# Side-chain preferences of a minibinder against a Streptomyces DUF3806 protein

The binder covered a largely helical surface of a DUF3806 domain-containing protein from Streptomyces, where a nonpolar patch lay between charged side chains and a proline-containing loop. All structures and binding effects here were model predictions, and experiments might show something different.

Target sequence: MHLGSTPTASTAPRWAEDIVDVAREGARSELDYSVASLRYVDRVLGEIRDQNPPEGLMDSMLVEFGCYLGEVLVRCAGATWVDLDEGQRAGFGRGLGLRTPDGRLWDPIGAVVSWFARRSGQSAQAFVRTASVVAHR

Starting binder, 67 residues: PPPRSPPRILLLAFFARLADDDGFEADDDDDDEDDDERRAFYRELREQLKASGSPEALEFFEAVVRR

Here is the predicted structure of the unmutated complex.
Amino acid sequence: MHLGSTPTASTAPRWAEDIVDVAREGARSELDYSVASLRYVDRVLGEIRDQNPPEGLMDSMLVEFGCYLGEVLVRCAGATWVDLDEGQRAGFGRGLGLRTPDGRLWDPIGAVVSWFARRSGQSAQAFVRTASVVAHR
Amino acid sequence: PPPRSPPRILLLAFFARLADDDGFEADDDDDDEDDDERRAFYRELREQLKASGSPEALEFFEAVVRR
């Protein structure tokens, strides 16, 4: 059920907005799409991961957080959402990516998923910092 | 508004817990009576999870709020 729909380049901002709405309702913290707000994203993702949720239960949430990270990069680095072609999709395992002005392609959803699964050590803050620095070089 | 899905309810609980645990709550604006409101908030989320018919999500919620 959680895998019944996926974001596209046109809808990704709406997926991010759902996380913003939840944070406002639950914590009164401002997820304002700033880089600084990513501290809260890493905190809540870490709390969820530490509780070892049942397989698949939080999958849609991970996608929404990935879209939020992408929206931060849209604002701080001029990134743009892109629907991926066949070759790019094969590499990412999904149909959506984020392109920075230098032409590089990024996978914020994959970054969140990999971190949550403990397959990488790259937090949301680290991912956005890396993409932003590279894009400004 | 549409009913909240279990993952959304759980995420609300996590954000609320984060605000409770380490002063994220912006201490300067806090009201001493907020503890009762927080307890009512968690109670409401629990009732929504029960109504959703997802015992897996409810069991996870109870583990989360116990901490």

Each variant was made from the incumbent, the best design so far, and compared with it.

## The third helix and the edge of the site

The first variant changed binder Pro7 to Gly, Phe24 to Ile and Phe60 to Trp. The old residues touched, respectively, target Met58, Ser29, and Gln51, Pro53, Pro54 and Leu57. The predicted effect was neutral, and the starting design stayed. Gly7 only grazed the target and Ile24 lost contact, while Trp60 gave up target Leu57 but hydrogen-bonded to the Gln51 backbone. Gains and losses may have cancelled.

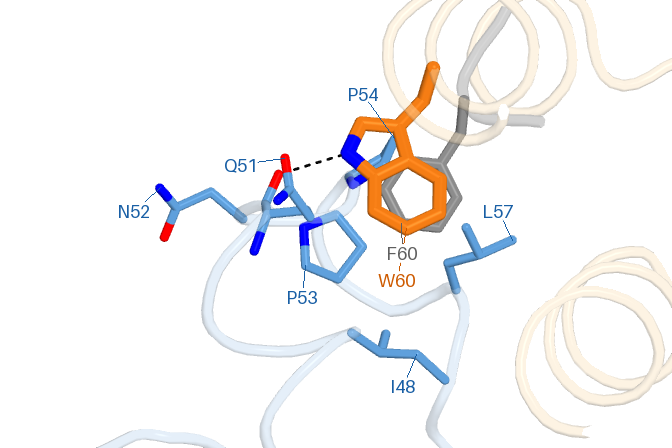
Binder Phe60 to Trp near target Gln51, Pro53, Pro54 and Leu57, with the old side chain gray, the new one orange and target residues blue. Dashes in these pictures mark polar contacts in a single prediction; the text counts only contacts that most of the models share.

Next came binder Ala16 to Gln, Arg17 to Asn and Ala57 to Gln. Ala16 had skimmed target Gly26, Arg17 formed a salt bridge with Glu47, and Ala57 rested against target Leu57. The predicted effect was negative. Both glutamines kept the alanines' contacts, but Asn17 had no lasting partner. The lost salt bridge was a possible cause, though no edit was isolated.

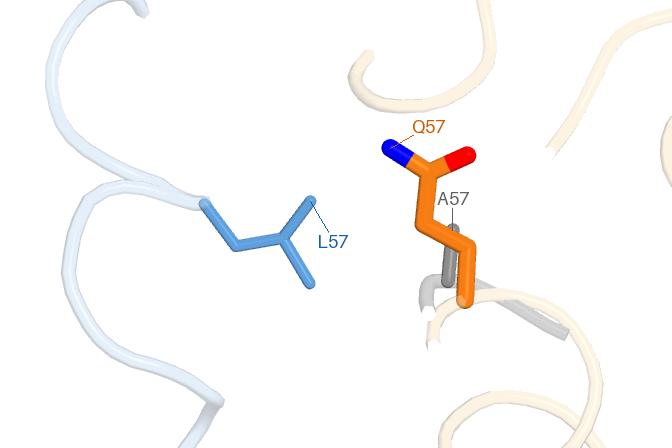
Binder Ala57 to Gln beside target Leu57.

Binder Ala63, which had no persistent target contact, was changed to Ser. This had a positive predicted effect, and the variant became the incumbent. Ser63 also stayed clear of the target, so the contacts did not explain the gain.

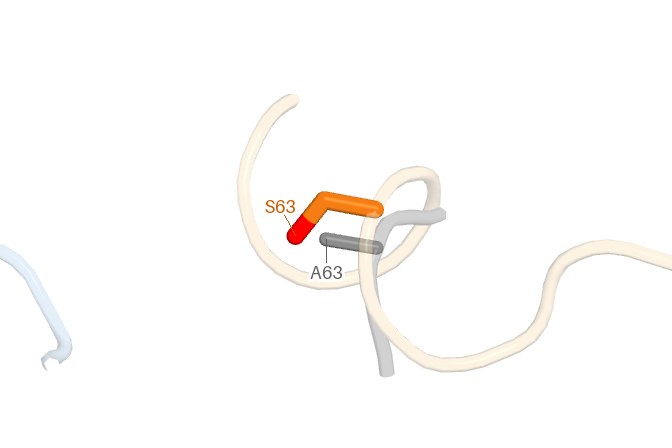
Binder Ala63 to Ser, with no target residue near enough to draw.

Binder Ala57, now only brushing target Leu57, was changed to Leu. The predicted effect was strongly negative. The two leucines met and binder Arg17 regained its bridge to Glu47, but binder Pro7 lost target Met58 and Val64 lost Gln51. Extra bulk here probably shifted the binder away from other contacts.

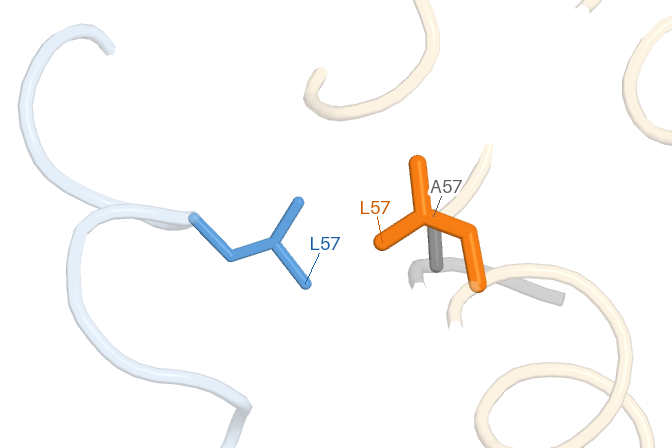
Binder Ala57 to Leu beside target Leu57.

## The first helix and the nonpolar patch

One variant combined binder Arg8 to Trp, Leu10 to Gly and Phe41 to Tyr. Arg8 had paired with target Asp18 and touched Val22, Leu10 lay against Leu57 and Met58, and Phe41 grazed Gly26. The predicted effect was large and negative, and the binder could no longer be placed reliably. Glycine removes nonpolar surface and tends to destabilize helices, making it a plausible but unproven cause.

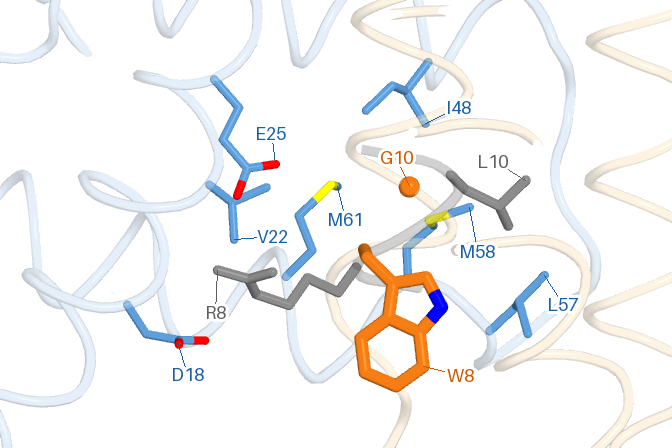
Binder Arg8 to Trp and Leu10 to Gly, with target Asp18, Val22, Leu57 and Met58.

Binder Arg8 to Glu reversed the charge that paired with target Asp18, beside Val22. The predicted effect was neutral, leaving the incumbent in place. Glu8 lost the salt bridge but still touched Val22, suggesting that the bridge contributed little.

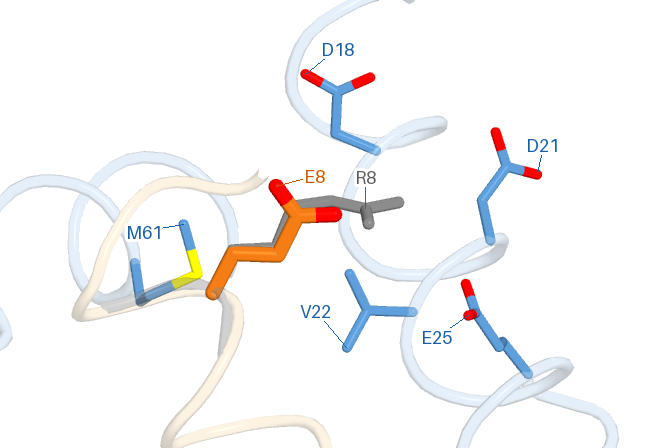
Binder Arg8 to Glu near target Asp18 and Val22.

Binder Phe14, whose ring lay against target Glu47, Ile48 and Gln51, was changed to His. Here the predicted effect was negative. His14 retained only Ile48, and although binder Leu11 and Phe60 gained contacts, the smaller, more polar ring probably covered this surface less well.

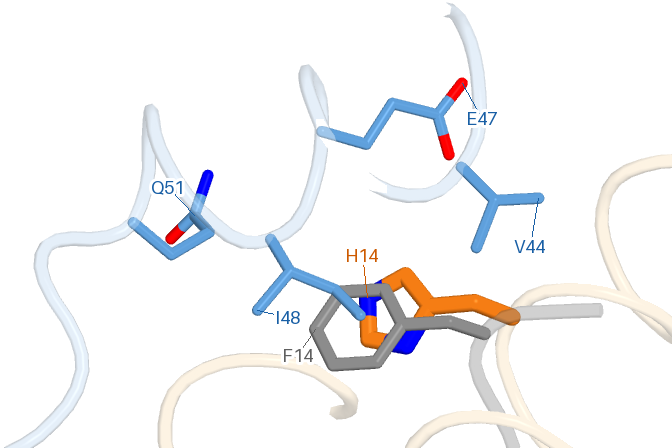
Binder Phe14 to His near target Glu47, Ile48 and Gln51.

Binder Arg8, still contacting target Asp18 and Val22, was then changed to Leu. The predicted effect was positive, and Leu8 joined Ser63 in the incumbent. It touched both target residues without a salt bridge, and binder Leu11 gained Val44. Since either charge had performed similarly, compact nonpolar contact was the likely advantage.

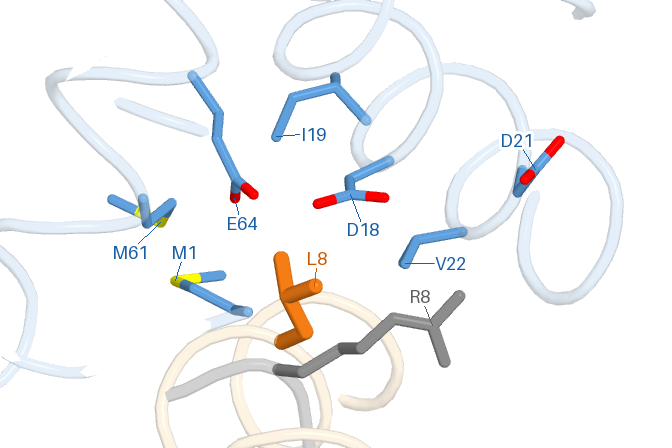
Binder Arg8 to Leu near target Asp18, Val22 and Glu64.

Binder Leu11 to Phe, Phe15 to Gly and Glu56 to Leu were tried together. Leu11 had sat among target Val22, Val44, Met61 and Phe65; Phe15 spanned Val22, Ala23, Gly26, Ala27 and Val44; and Glu56 touched Pro54. A strongly negative predicted effect followed, with no dependable binding arrangement. Crowding at position 11 or a cavity at 15 could have been responsible.

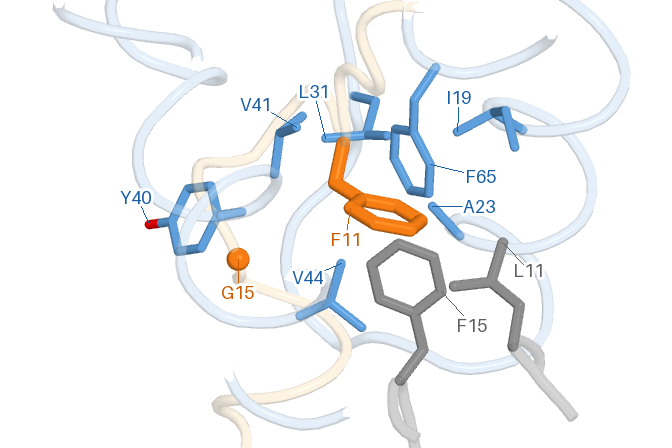
Binder Phe15 to Gly and Leu11 to Phe, overlaid on the earlier pose, with target Ala23, Val44 and Phe65.

## The charged rim

Another variant changed binder Leu12 to Arg, Arg17 to His and Arg67 to Tyr. Leu12 had touched target Val22 and Glu25, Arg17 now only grazed Gln51, and Arg67 hydrogen-bonded to Gln51. Their joint predicted effect was positive, and all three were carried forward. Arg12 kept both contacts and added a salt bridge and a backbone hydrogen bond to Glu25. His17 hydrogen-bonded to Glu47, while Tyr67 left the target and binder Ala19 lost Ala27. Better pairing with the two glutamates probably helped, but individual contributions were unresolved.

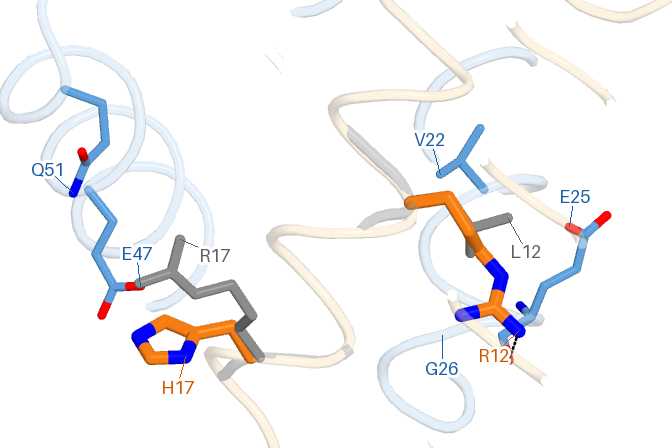
Binder Leu12 to Arg and Arg17 to His, with target Val22, Glu25, Glu47 and Gln51.

Binder Leu18, which rested against target Arg43, was changed to Lys. The predicted effect proved negative. Lys18 held no consistent contact, perhaps because a positive charge was unwelcome beside arginine, whose carbon chain can instead support a leucine.

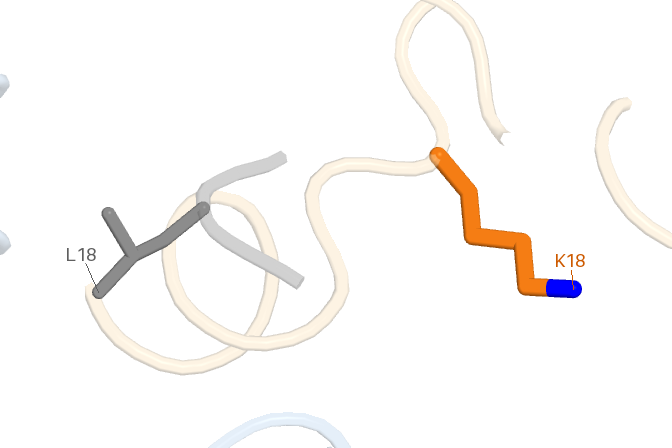
Binder Leu18 to Lys, with the old binder overlaid on the new pose and no target residue near enough to draw.

## The central pocket and its surroundings

Binder Phe15, now touching target Val22, Ala23, Ala27 and Val44, was changed to Ile. The predicted effect was neutral, so Phe15 stayed. Ile15 reached only Val22 and Ala23, and binder Leu11 exchanged Val44 for Ile19. A smaller nonpolar side chain apparently sufficed.

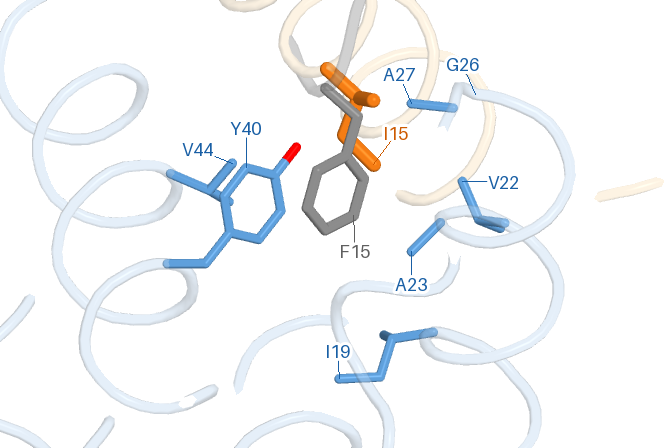
Binder Phe15 to Ile near target Val22, Ala23, Ala27 and Val44.

The next variant changed binder Leu8 to Tyr, Phe15 to Tyr and Ala16 to Asn. Leu8 had touched target Asp18, Val22 and Glu64, Phe15 held the contacts just described, and Ala16 skimmed Gly26. The predicted effect was strongly negative. Tyr8 spread across Ile19, Val22, Ser60, Met61 and Glu64, hydrogen-bonding to Ser60 and Glu64, while Tyr15 lost Ala27 and Asn16 lost contact. Burying the Tyr15 hydroxyl may have been costly, but the contacts identified no single cause.

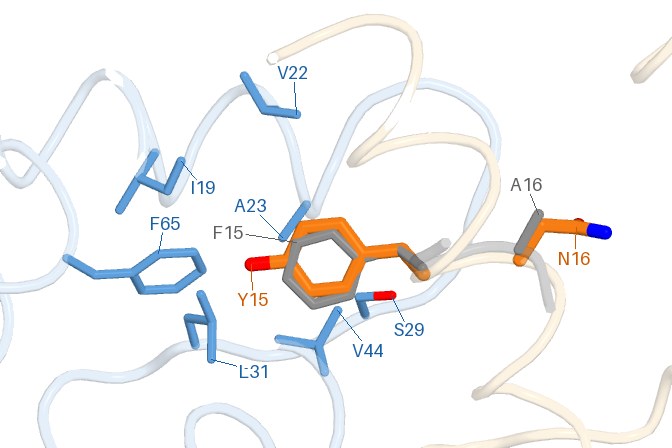
Binder Phe15 to Tyr and Ala16 to Asn, with target Val22, Ala23 and Val44.

Binder Leu11, enclosed by target Val22, Val44, Met61 and Phe65, was changed to Met. This produced a large negative predicted effect. Met11 added Ile19, Ile48 and Met58 but lost Val22, and binder Leu8 lost Glu64. Despite its wider reach, flexible methionine probably fitted the pocket less well than branched leucine.

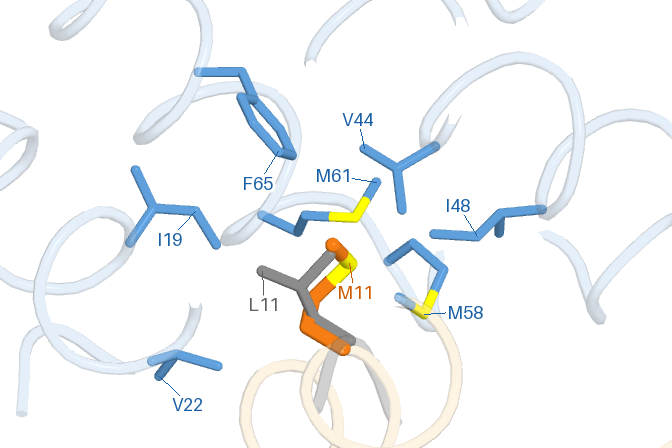
Binder Leu11 to Met among target Val22, Val44, Met58, Met61 and Phe65.

Binder Asp22 to Asn, Glu56 to Asp and Phe60 to His were combined. Asp22 had formed a salt bridge with target Arg43, Glu56 touched Pro54, and Phe60 covered Gln51, Pro53, Pro54 and Leu57. The predicted effect was strongly negative, and the binder's position became uncertain. Removing a charge pair while making the ring more polar may have weakened both flanks of the interface.

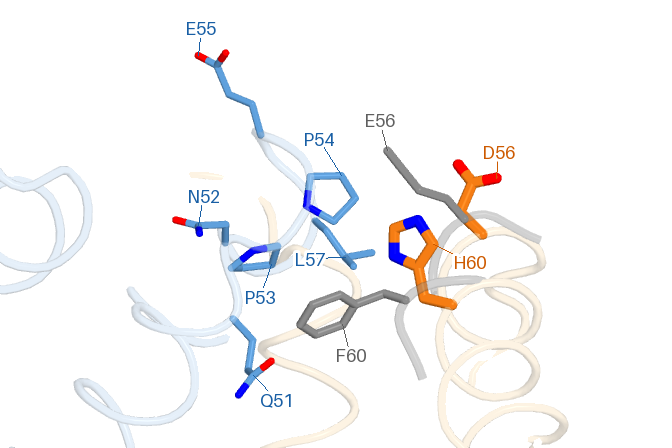
Binder Phe60 to His and Glu56 to Asp, overlaid on the earlier pose, with target Gln51, Pro53, Pro54 and Leu57.

A further variant changed binder Leu11 to Asn, Ala57 to Lys and Phe60 to Asp. Leu11 had filled the nonpolar pocket, Ala57 brushed target Leu57, and Phe60 covered the Pro53 and Pro54 region. Its predicted effect was large and negative, and no trustworthy pose emerged. All three edits placed polar groups against largely nonpolar surface, probably a poor match.

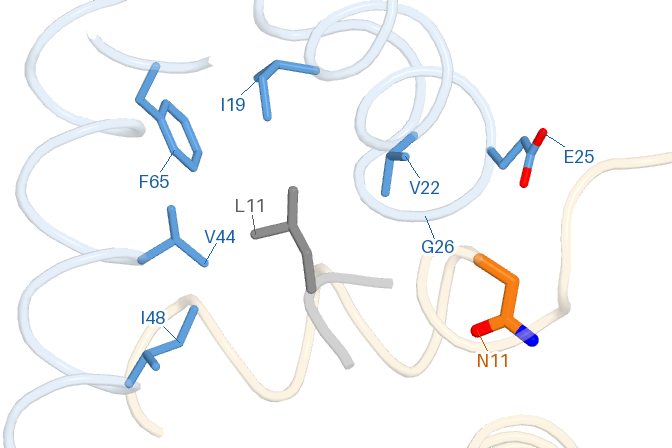
Binder Leu11 to Asn, overlaid on the earlier pose, with target Val22, Val44 and Phe65.

## What the target favored

The best design carried Arg8 to Leu, Leu12 to Arg, Arg17 to His, Ala63 to Ser and Arg67 to Tyr. It was predicted to be far better than the start, with a confidently modelled interface.

Final binder: PPPRSPPLILLRAFFAHLADDDGFEADDDDDDEDDDERRAFYRELREQLKASGSPEALEFFESVVRY

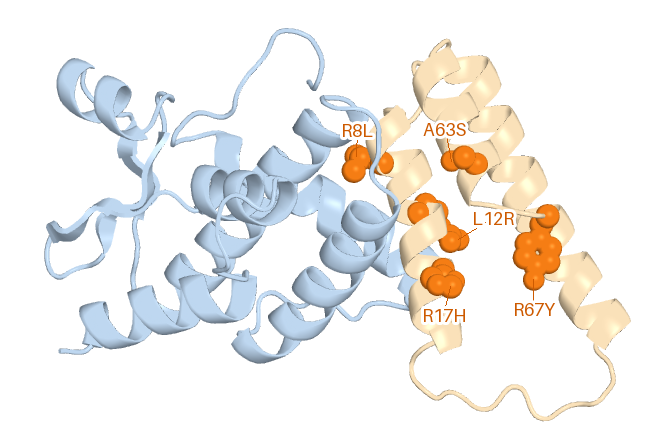
The final complex, with the target pale blue, the binder pale orange and side chains that differ from the start as orange spheres.

The predictions favored a nonpolar face on the binder's first helix: Leu11 in the pocket formed by target Val22, Val44, Met61 and Phe65, Leu8 against Val22, Phe14 over Ile48, and Phe or Ile at 15. Binder Leu10 and an aromatic residue at 60 covered the region from target Pro53 to Met58, although neither was tested alone.

At the rim, the favored design matched binder Arg4 and Arg12 to target Glu25, His17 to Glu47, and Leu18 and Asp22 to Arg43. Of these, only Leu18 was edited in isolation. Ser63 was preferred for reasons the contacts did not reveal.

The predictions argued against Met at binder position 11, His at 14, Lys at 18 and added bulk at 57. Combinations that put glycine or polar side chains into the nonpolar face also fared poorly, and a wider set of contacts did not by itself improve predicted binding.